# Swaps in a minibinder against Pcc1

The target is the archaeal transcription factor Pcc1.

Target sequence: MAQVTISIEFSTEPDKASSLLNSLKPETDSIKSKRSKASIEKRGGEVSVKLEADDITAARAAANTVIRLLNVSMATMEVLENV

Starting binder: EEEIEKLGNKLAKVLKEEFKKIIEDDEEEEDEKEKIKELIRLVRVAKRMVDQMLDLALKNGNDKKEVLEFRQGFRKNSGAAEFIEYLMKLLANL

Backbone model:
């Protein structure tokens, strides 16, 4: 039974949201563990990452992983926007 | 051509900065295997994002030749390739 839920939601251009989803979904799907799981979805340009964890310690670990993945993907996107 | 190398170096710098954060993060007391798994995830995401952005550029761009040259140059001169080699060495030592 999940005791902690964290949602990360943001908006961007639909094509960029698709790129983020395609880059991140295999990794968020792989976060599944005994104590936590994660999923990513988009609707147009709205991106949503949902984390569920058994306790706050597991939630913090999963959130740190997701935030690092988001940071890398967004920084990579920013580098390539001028292409 | 030199622009392609500049973009690859910027991407490598982004990855190195995120790696530094993971390596220096002692708050969870994760073992080295878990840190290396996180580093590999970062590389996979970055590589997928490069492919996604190149596909998007081909879809929107008028200069398909430039995009294809960037993809080819990225594969040959990318800091990401060097980064993957570094990770494989770390895993082999664990």
């Amino acid at each position: 039974m999940a005791q902690v839920t964290i949602s990360i939601e943001f908006s961007t251009e639909p094509d960029k949201a698709s790129s983020l989803l395609n880059s991140l979904k295999p990794e968020t799907d792989s976060i599944k563990s005994k104590r936590s799981k994660a999923s990513i979805e988009k609707r147009g340009g709205e991106v949503s990452v949902k984390l569920e964890a058994d306790d706050i310690t597991a939630a913090r670990a999963a959130a740190n992983t997701v935030i690092r993945l988001l940071n890398v993907s967004m920084a990579t996107m920013e580098v390539l926007e001028n292409v | 051509e030199e622009e392609i190398e500049k973009l690859g170096n910027k991407l490598a710098k982004v990855l190195k900065e995120e790696f530094k954060k993971i390596i220096e993060d002692d708050e969870e007391e994760e073992d080295e295997k878990e840190k290396i798994k996180e580093l590999i995830r970062l590389v996979r995401v970055a590589k997928r994002m490069v492919d996604q952005m190149l596909d998007l550029a081909l879809k929107n761009g008028n200069d398909k030749k430039e995009v294809l040259e960037f993809r080819q140059g990225f594969r040959k001169n990318s800091g990401a390739a060097e980064f993957i080699e570094y990770l494989m060495k770390l895993l082999a030592n664990l």

Every structure and outcome here is a computed view of the interface, not a laboratory measurement.

## 1. R44->K

Binder R44, on helix 2, forms a salt bridge with target E27. With R44->K, predicted binding stays put, and the parent is unchanged. The lysine hardly reaches target E27, which suggests that this particular bridge adds little.

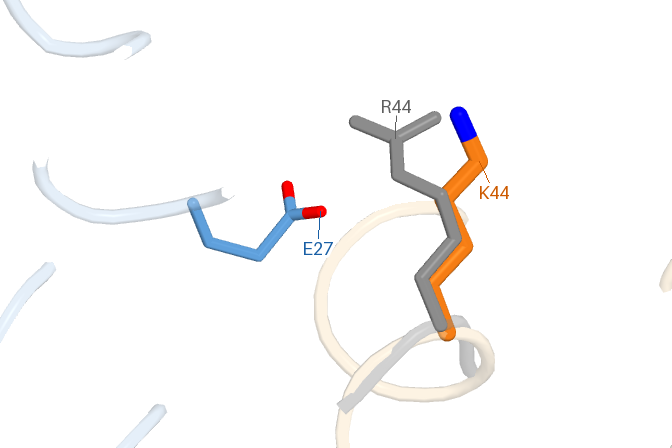
R44->K near target E27, with the old side chain gray, the new one orange and the target blue. Throughout, dashed lines are the polar contacts of just the one model drawn; the discussion ignores those that don't recur across predictions.

## 2. K10->R

Binder K10, on helix 1, rests against target V79. If the binder undergoes K10->R, the complex is expected to form about as readily, so the parent stays. Arginine keeps the contact, though binder F70 leaves target L80. Either long, positive side chain seems to serve.

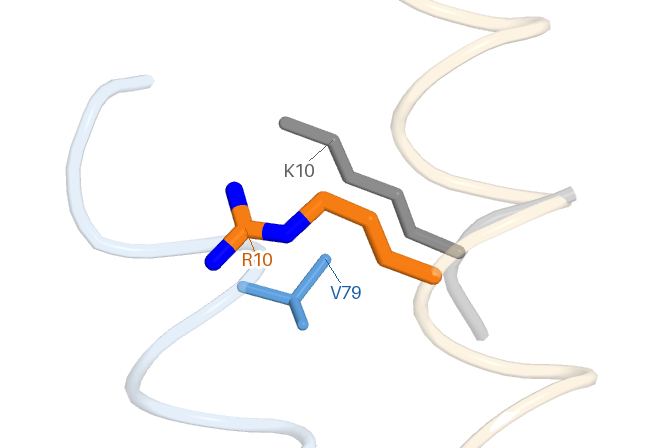
K10->R beside target V79.

## 3. L15->A/A57->V

Binder L15 (helix 1) grazes target V72, and binder A57 (helix 2) grazes target V83. The predicted direction of binding with L15->A/A57->V is sharply downward, and both swaps are dropped. The model cannot place this design reliably. Shrinking one side chain or adding a branch to the other may disturb the binder's own helix packing.

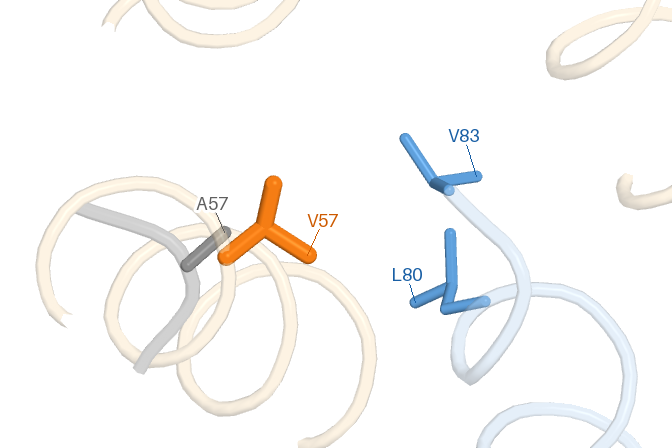
A57->V with target L80 and V83.

## 4. L7->F/Q52->M

Binder L7 (helix 1) brushes target V79 and V83, while binder Q52 (helix 2) lies against target S19 and hydrogen-bonds to target N22. L7->F/Q52->M is predicted to yield a looser binder and is not kept. No dependable structure emerges. Methionine cannot replace glutamine's polar amide, and the ring may crowd its neighbors, so either could be responsible.

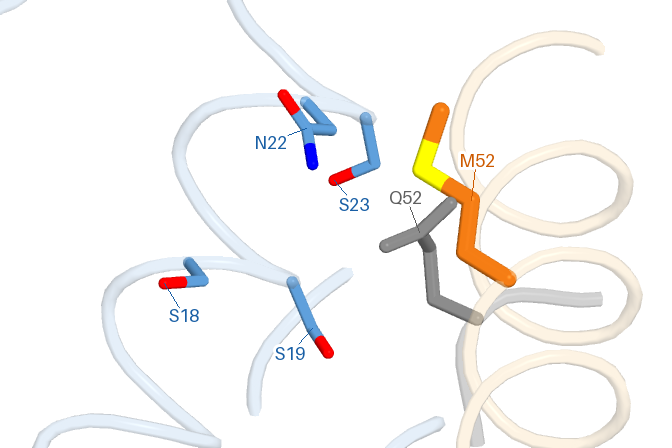
Q52->M with target S18, S19, N22 and S23.

## 5. A57->V/F70->N

Binder A57 lightly touches target V83, and binder F70 (helix 3) meets target L80. With A57->V/F70->N applied, modelled binding is greatly reduced, and the parent stands. The binding geometry is again uncertain. Valine at binder position 57 now figures in two large losses, but it is never tested alone, and trading an aromatic ring for a small polar group could also hurt.

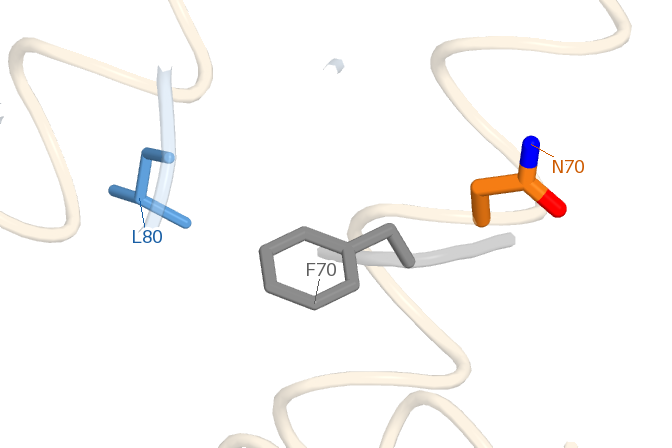
F70->N laid onto the parent's pose, with target L80.

## 6. E30->L

Binder E30 sits in the loop after helix 1, without a lasting target contact. With E30->L, predicted binding goes up, and this design becomes the parent. Leucine only skims target R68, but binder E28 takes over the salt bridge to that arginine from binder D25 and also meets target N64. The benefit probably comes from a rearranged loop.

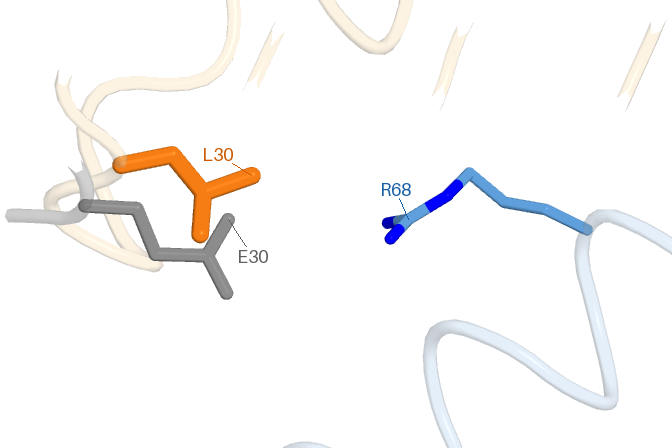
E30->L near target R68.

## 7. L56->K

Binder L56, on helix 2, leans on target D15. After L56->K, the complex is expected to form far less readily, so leucine stays. Lysine makes no salt bridge with target D15 and merely grazes target S19, while binder M49 loses its backbone hydrogen bond to target S23. Leucine's packing appears to seat this end of the helix better than a complementary charge does.

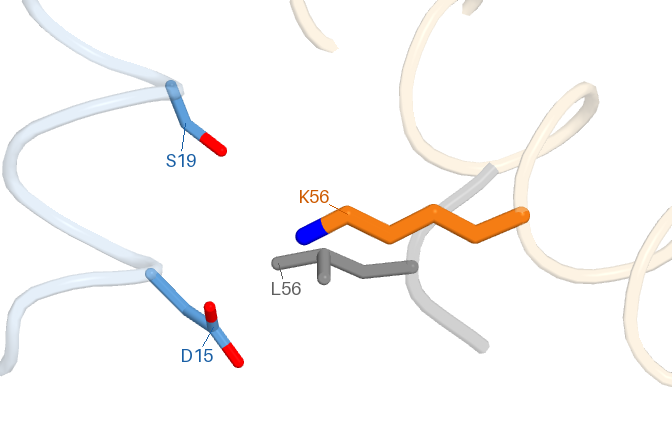
L56->K with target D15 and S19.

## 8. K16->M/I22->V

On binder helix 1, K16 has no consistent target partner and I22 presses against target R68. For K16->M/I22->V, the predicted direction of binding is upward, and both swaps enter the parent. Methionine stays clear of the target, and valine scarcely reaches target R68. Binder V14, E18 and R48 gain packing against target V79, N71 and E27, respectively. The helices may settle more snugly, though neither swap can be credited alone.

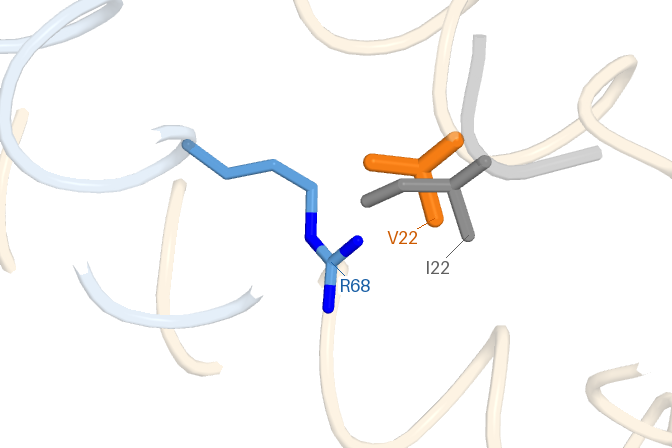
I22->V beside target R68.

## 9. L42->I/M49->V

On helix 2, binder L42 contacts target R68, L69 and V72, and binder M49 nestles among target S19, L20, S23, S73, T76 and M77. L42->I/M49->V yields a looser binder in the prediction and is discarded. Isoleucine loses target L69, and valine retains only target S73, T76 and M77. These beta-branched residues probably lack the reach needed between the target's helices.

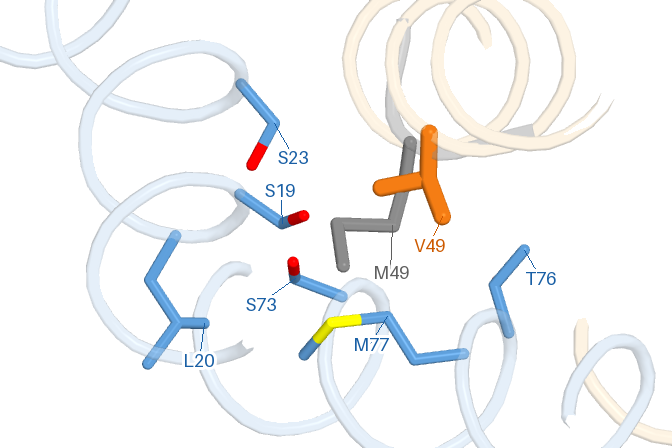
M49->V with target S19, L20, S23, S73, T76 and M77.

## 10. K10->L/R48->A

Binder K10 touches target V79. Binder R48 (helix 2) hydrogen-bonds to the backbone of target S23, covers target P26 and forms a salt bridge with target E27. With K10->L/R48->A applied, computed binding is much reduced, and neither swap is kept. Leucine still meets target V79, but alanine retains only packing against target S23. Losing arginine's polar bonds is a plausible cause, although losing lysine's charge may contribute.

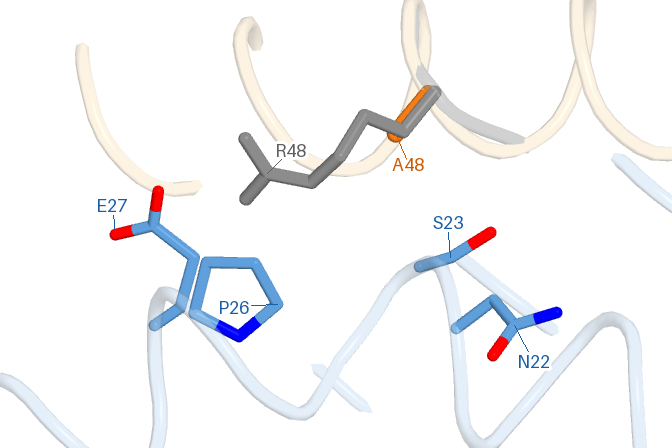
R48->A with target N22, S23, P26 and E27.

## 11. R44->Y/M53->L

Binder R44 pairs with target E27, and binder M53 (helix 2) lies across target M77, L80 and E81. With R44->Y/M53->L, predicted binding falls steeply, so the parent remains. Tyrosine hardly contacts target E27, leucine misses target E81, and binder L7 and V14 pull away from target V79. Since design 1 tolerates losing the salt bridge, tyrosine's bulk or leucine's shape is the likelier problem.

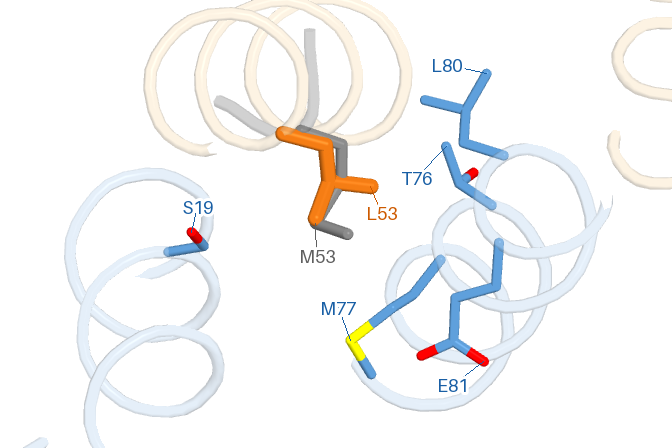
M53->L with target S19, T76, M77, L80 and E81.

## 12. E18->R/R44->M

Binder E18 (helix 1) sits against target N71 and V72, while binder R44 bridges to target E27. If the binder undergoes E18->R/R44->M, the complex is predicted to form more readily, making this the new parent. Binder R18 hydrogen-bonds to target N71 and stretches over target V72 and A75, whereas methionine gives up the salt bridge. Arginine's long stem and polar tip may explain the gain, but the swaps are not tested separately.

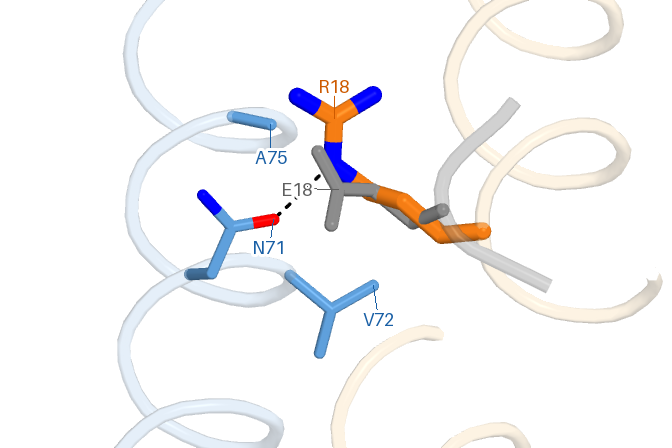
E18->R with target N71, V72 and A75.

## 13. R18->L/Q52->I

Binder R18 and Q52 hydrogen-bond to target N71 and N22, respectively. With R18->L/Q52->I, the computed direction of binding is downward, and the design is set aside. Leucine touches only target V72, and isoleucine rests on target S19, N22 and S23. Both hydrogen bonds vanish, suggesting that at least one of these asparagines needs a polar partner.

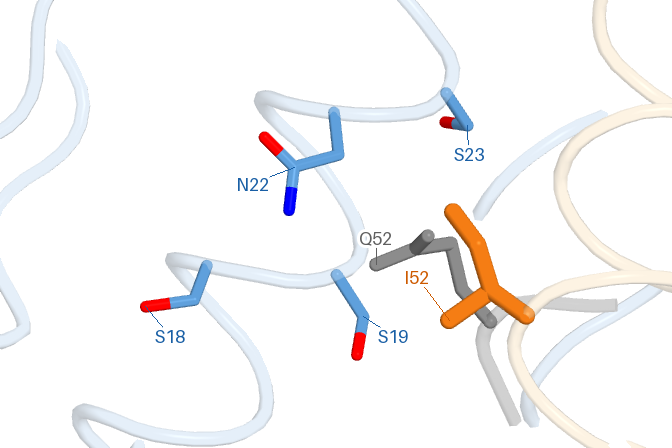
Q52->I with target S18, S19, N22 and S23.

## 14. K21->E/L94->Q

Neither binder K21 (helix 1) nor the binder's terminal L94 has a stable target contact. K21->E/L94->Q is predicted to yield a far looser binder and is dropped. The new residues also stay off the target, so direct contacts do not explain the result. Binder L7, L11 and V14 lose packing around target V79 and L80, hinting at an indirect shift of helix 1.

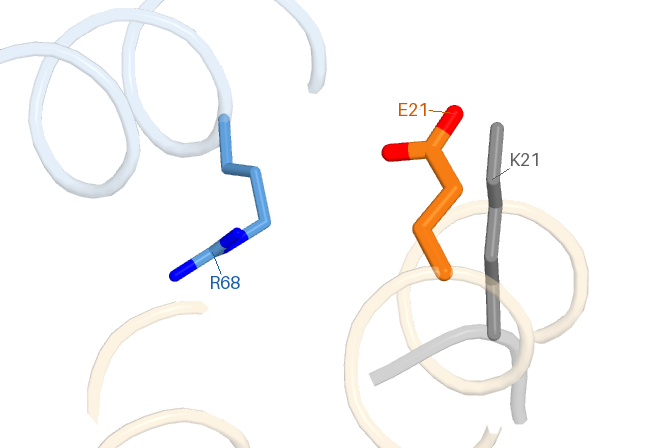
K21->E with target R68.

## 15. E28->D/M44->R

Binder loop residue E28 meets target N64 and forms a salt bridge with target R68, while binder M44 skims target E27. With E28->D/M44->R applied, modelled binding is roughly maintained, and the parent is retained. Aspartate keeps its bridge and adds a hydrogen bond to target N64, and arginine restores the bridge to target E27. These extra bonds may be worth little, or the swaps may offset each other.

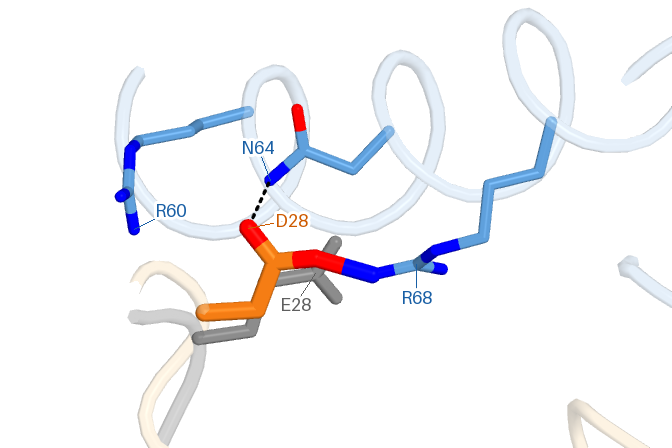
E28->D with target R60, N64 and R68.

## 16. K10->E/E28->D

Binder K10 rests on target V79, and binder E28 engages target N64 and R68. With K10->E/E28->D, predicted binding drops sharply, and neither swap is adopted. Glutamate still touches target V79, and aspartate bonds to target N64 and R68, but binder R41 and R48 lose their hydrogen bonds to the target backbone. Because design 15 tolerates the aspartate, the charge reversal is the likelier cause, though it is not isolated.

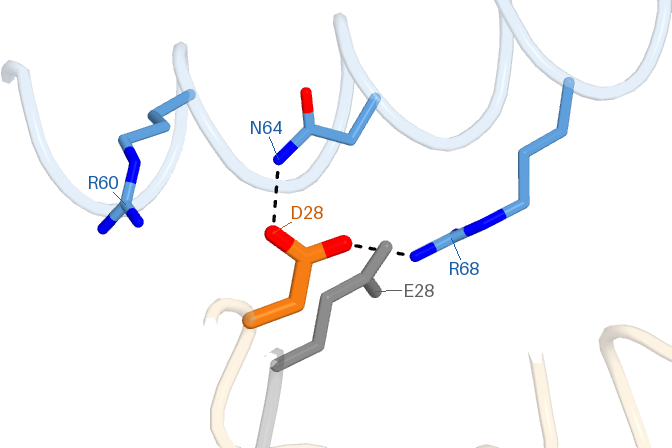
E28->D in this design, with target R60, N64 and R68.

## What Pcc1 wants from a binder

The best is design 12, which carries K16->M/E18->R/I22->V/E30->L/R44->M and is predicted to bind far better than the starting binder.

Final binder: EEEIEKLGNKLAKVLMERFKKVIEDDEEELDEKEKIKELIRLVMVAKRMVDQMLDLALKNGNDKKEVLEFRQGFRKNSGAAEFIEYLMKLLANL

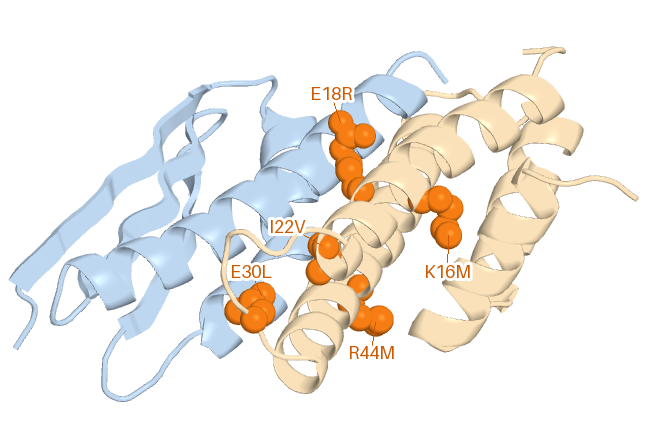
The final complex, with the target pale blue, the binder pale orange and side chains that differ from the start as orange spheres.

The predictions favor a nonpolar core on binder helix 2, where L42, V45, M49 and M53 meet the target's helices. Long, flexible methionines appear to suit positions 49 and 53, and leucine suits 56. Binder L7, L11 and V14 extend this surface around target V79 and L80.

At the rim, they favor long polar side chains: binder R18 for target N71, binder R48 for target S23 and E27, and binder Q52 for target N22. Acidic binder residues at 28 and 38 pair with target R68, and leucine is preferred to glutamate at loop position 30. Binder position 10 accepts lysine or arginine, while 44 seems not to need its salt bridge.

The predictions argue against lysine at binder position 56. Less certainly, because the evidence comes from paired swaps, they disfavor shortening binder 48 or 49, making 18 or 52 nonpolar, and placing valine at 57 or glutamate at 10. Even positions away from the target call for care, as K21->E/L94->Q shows.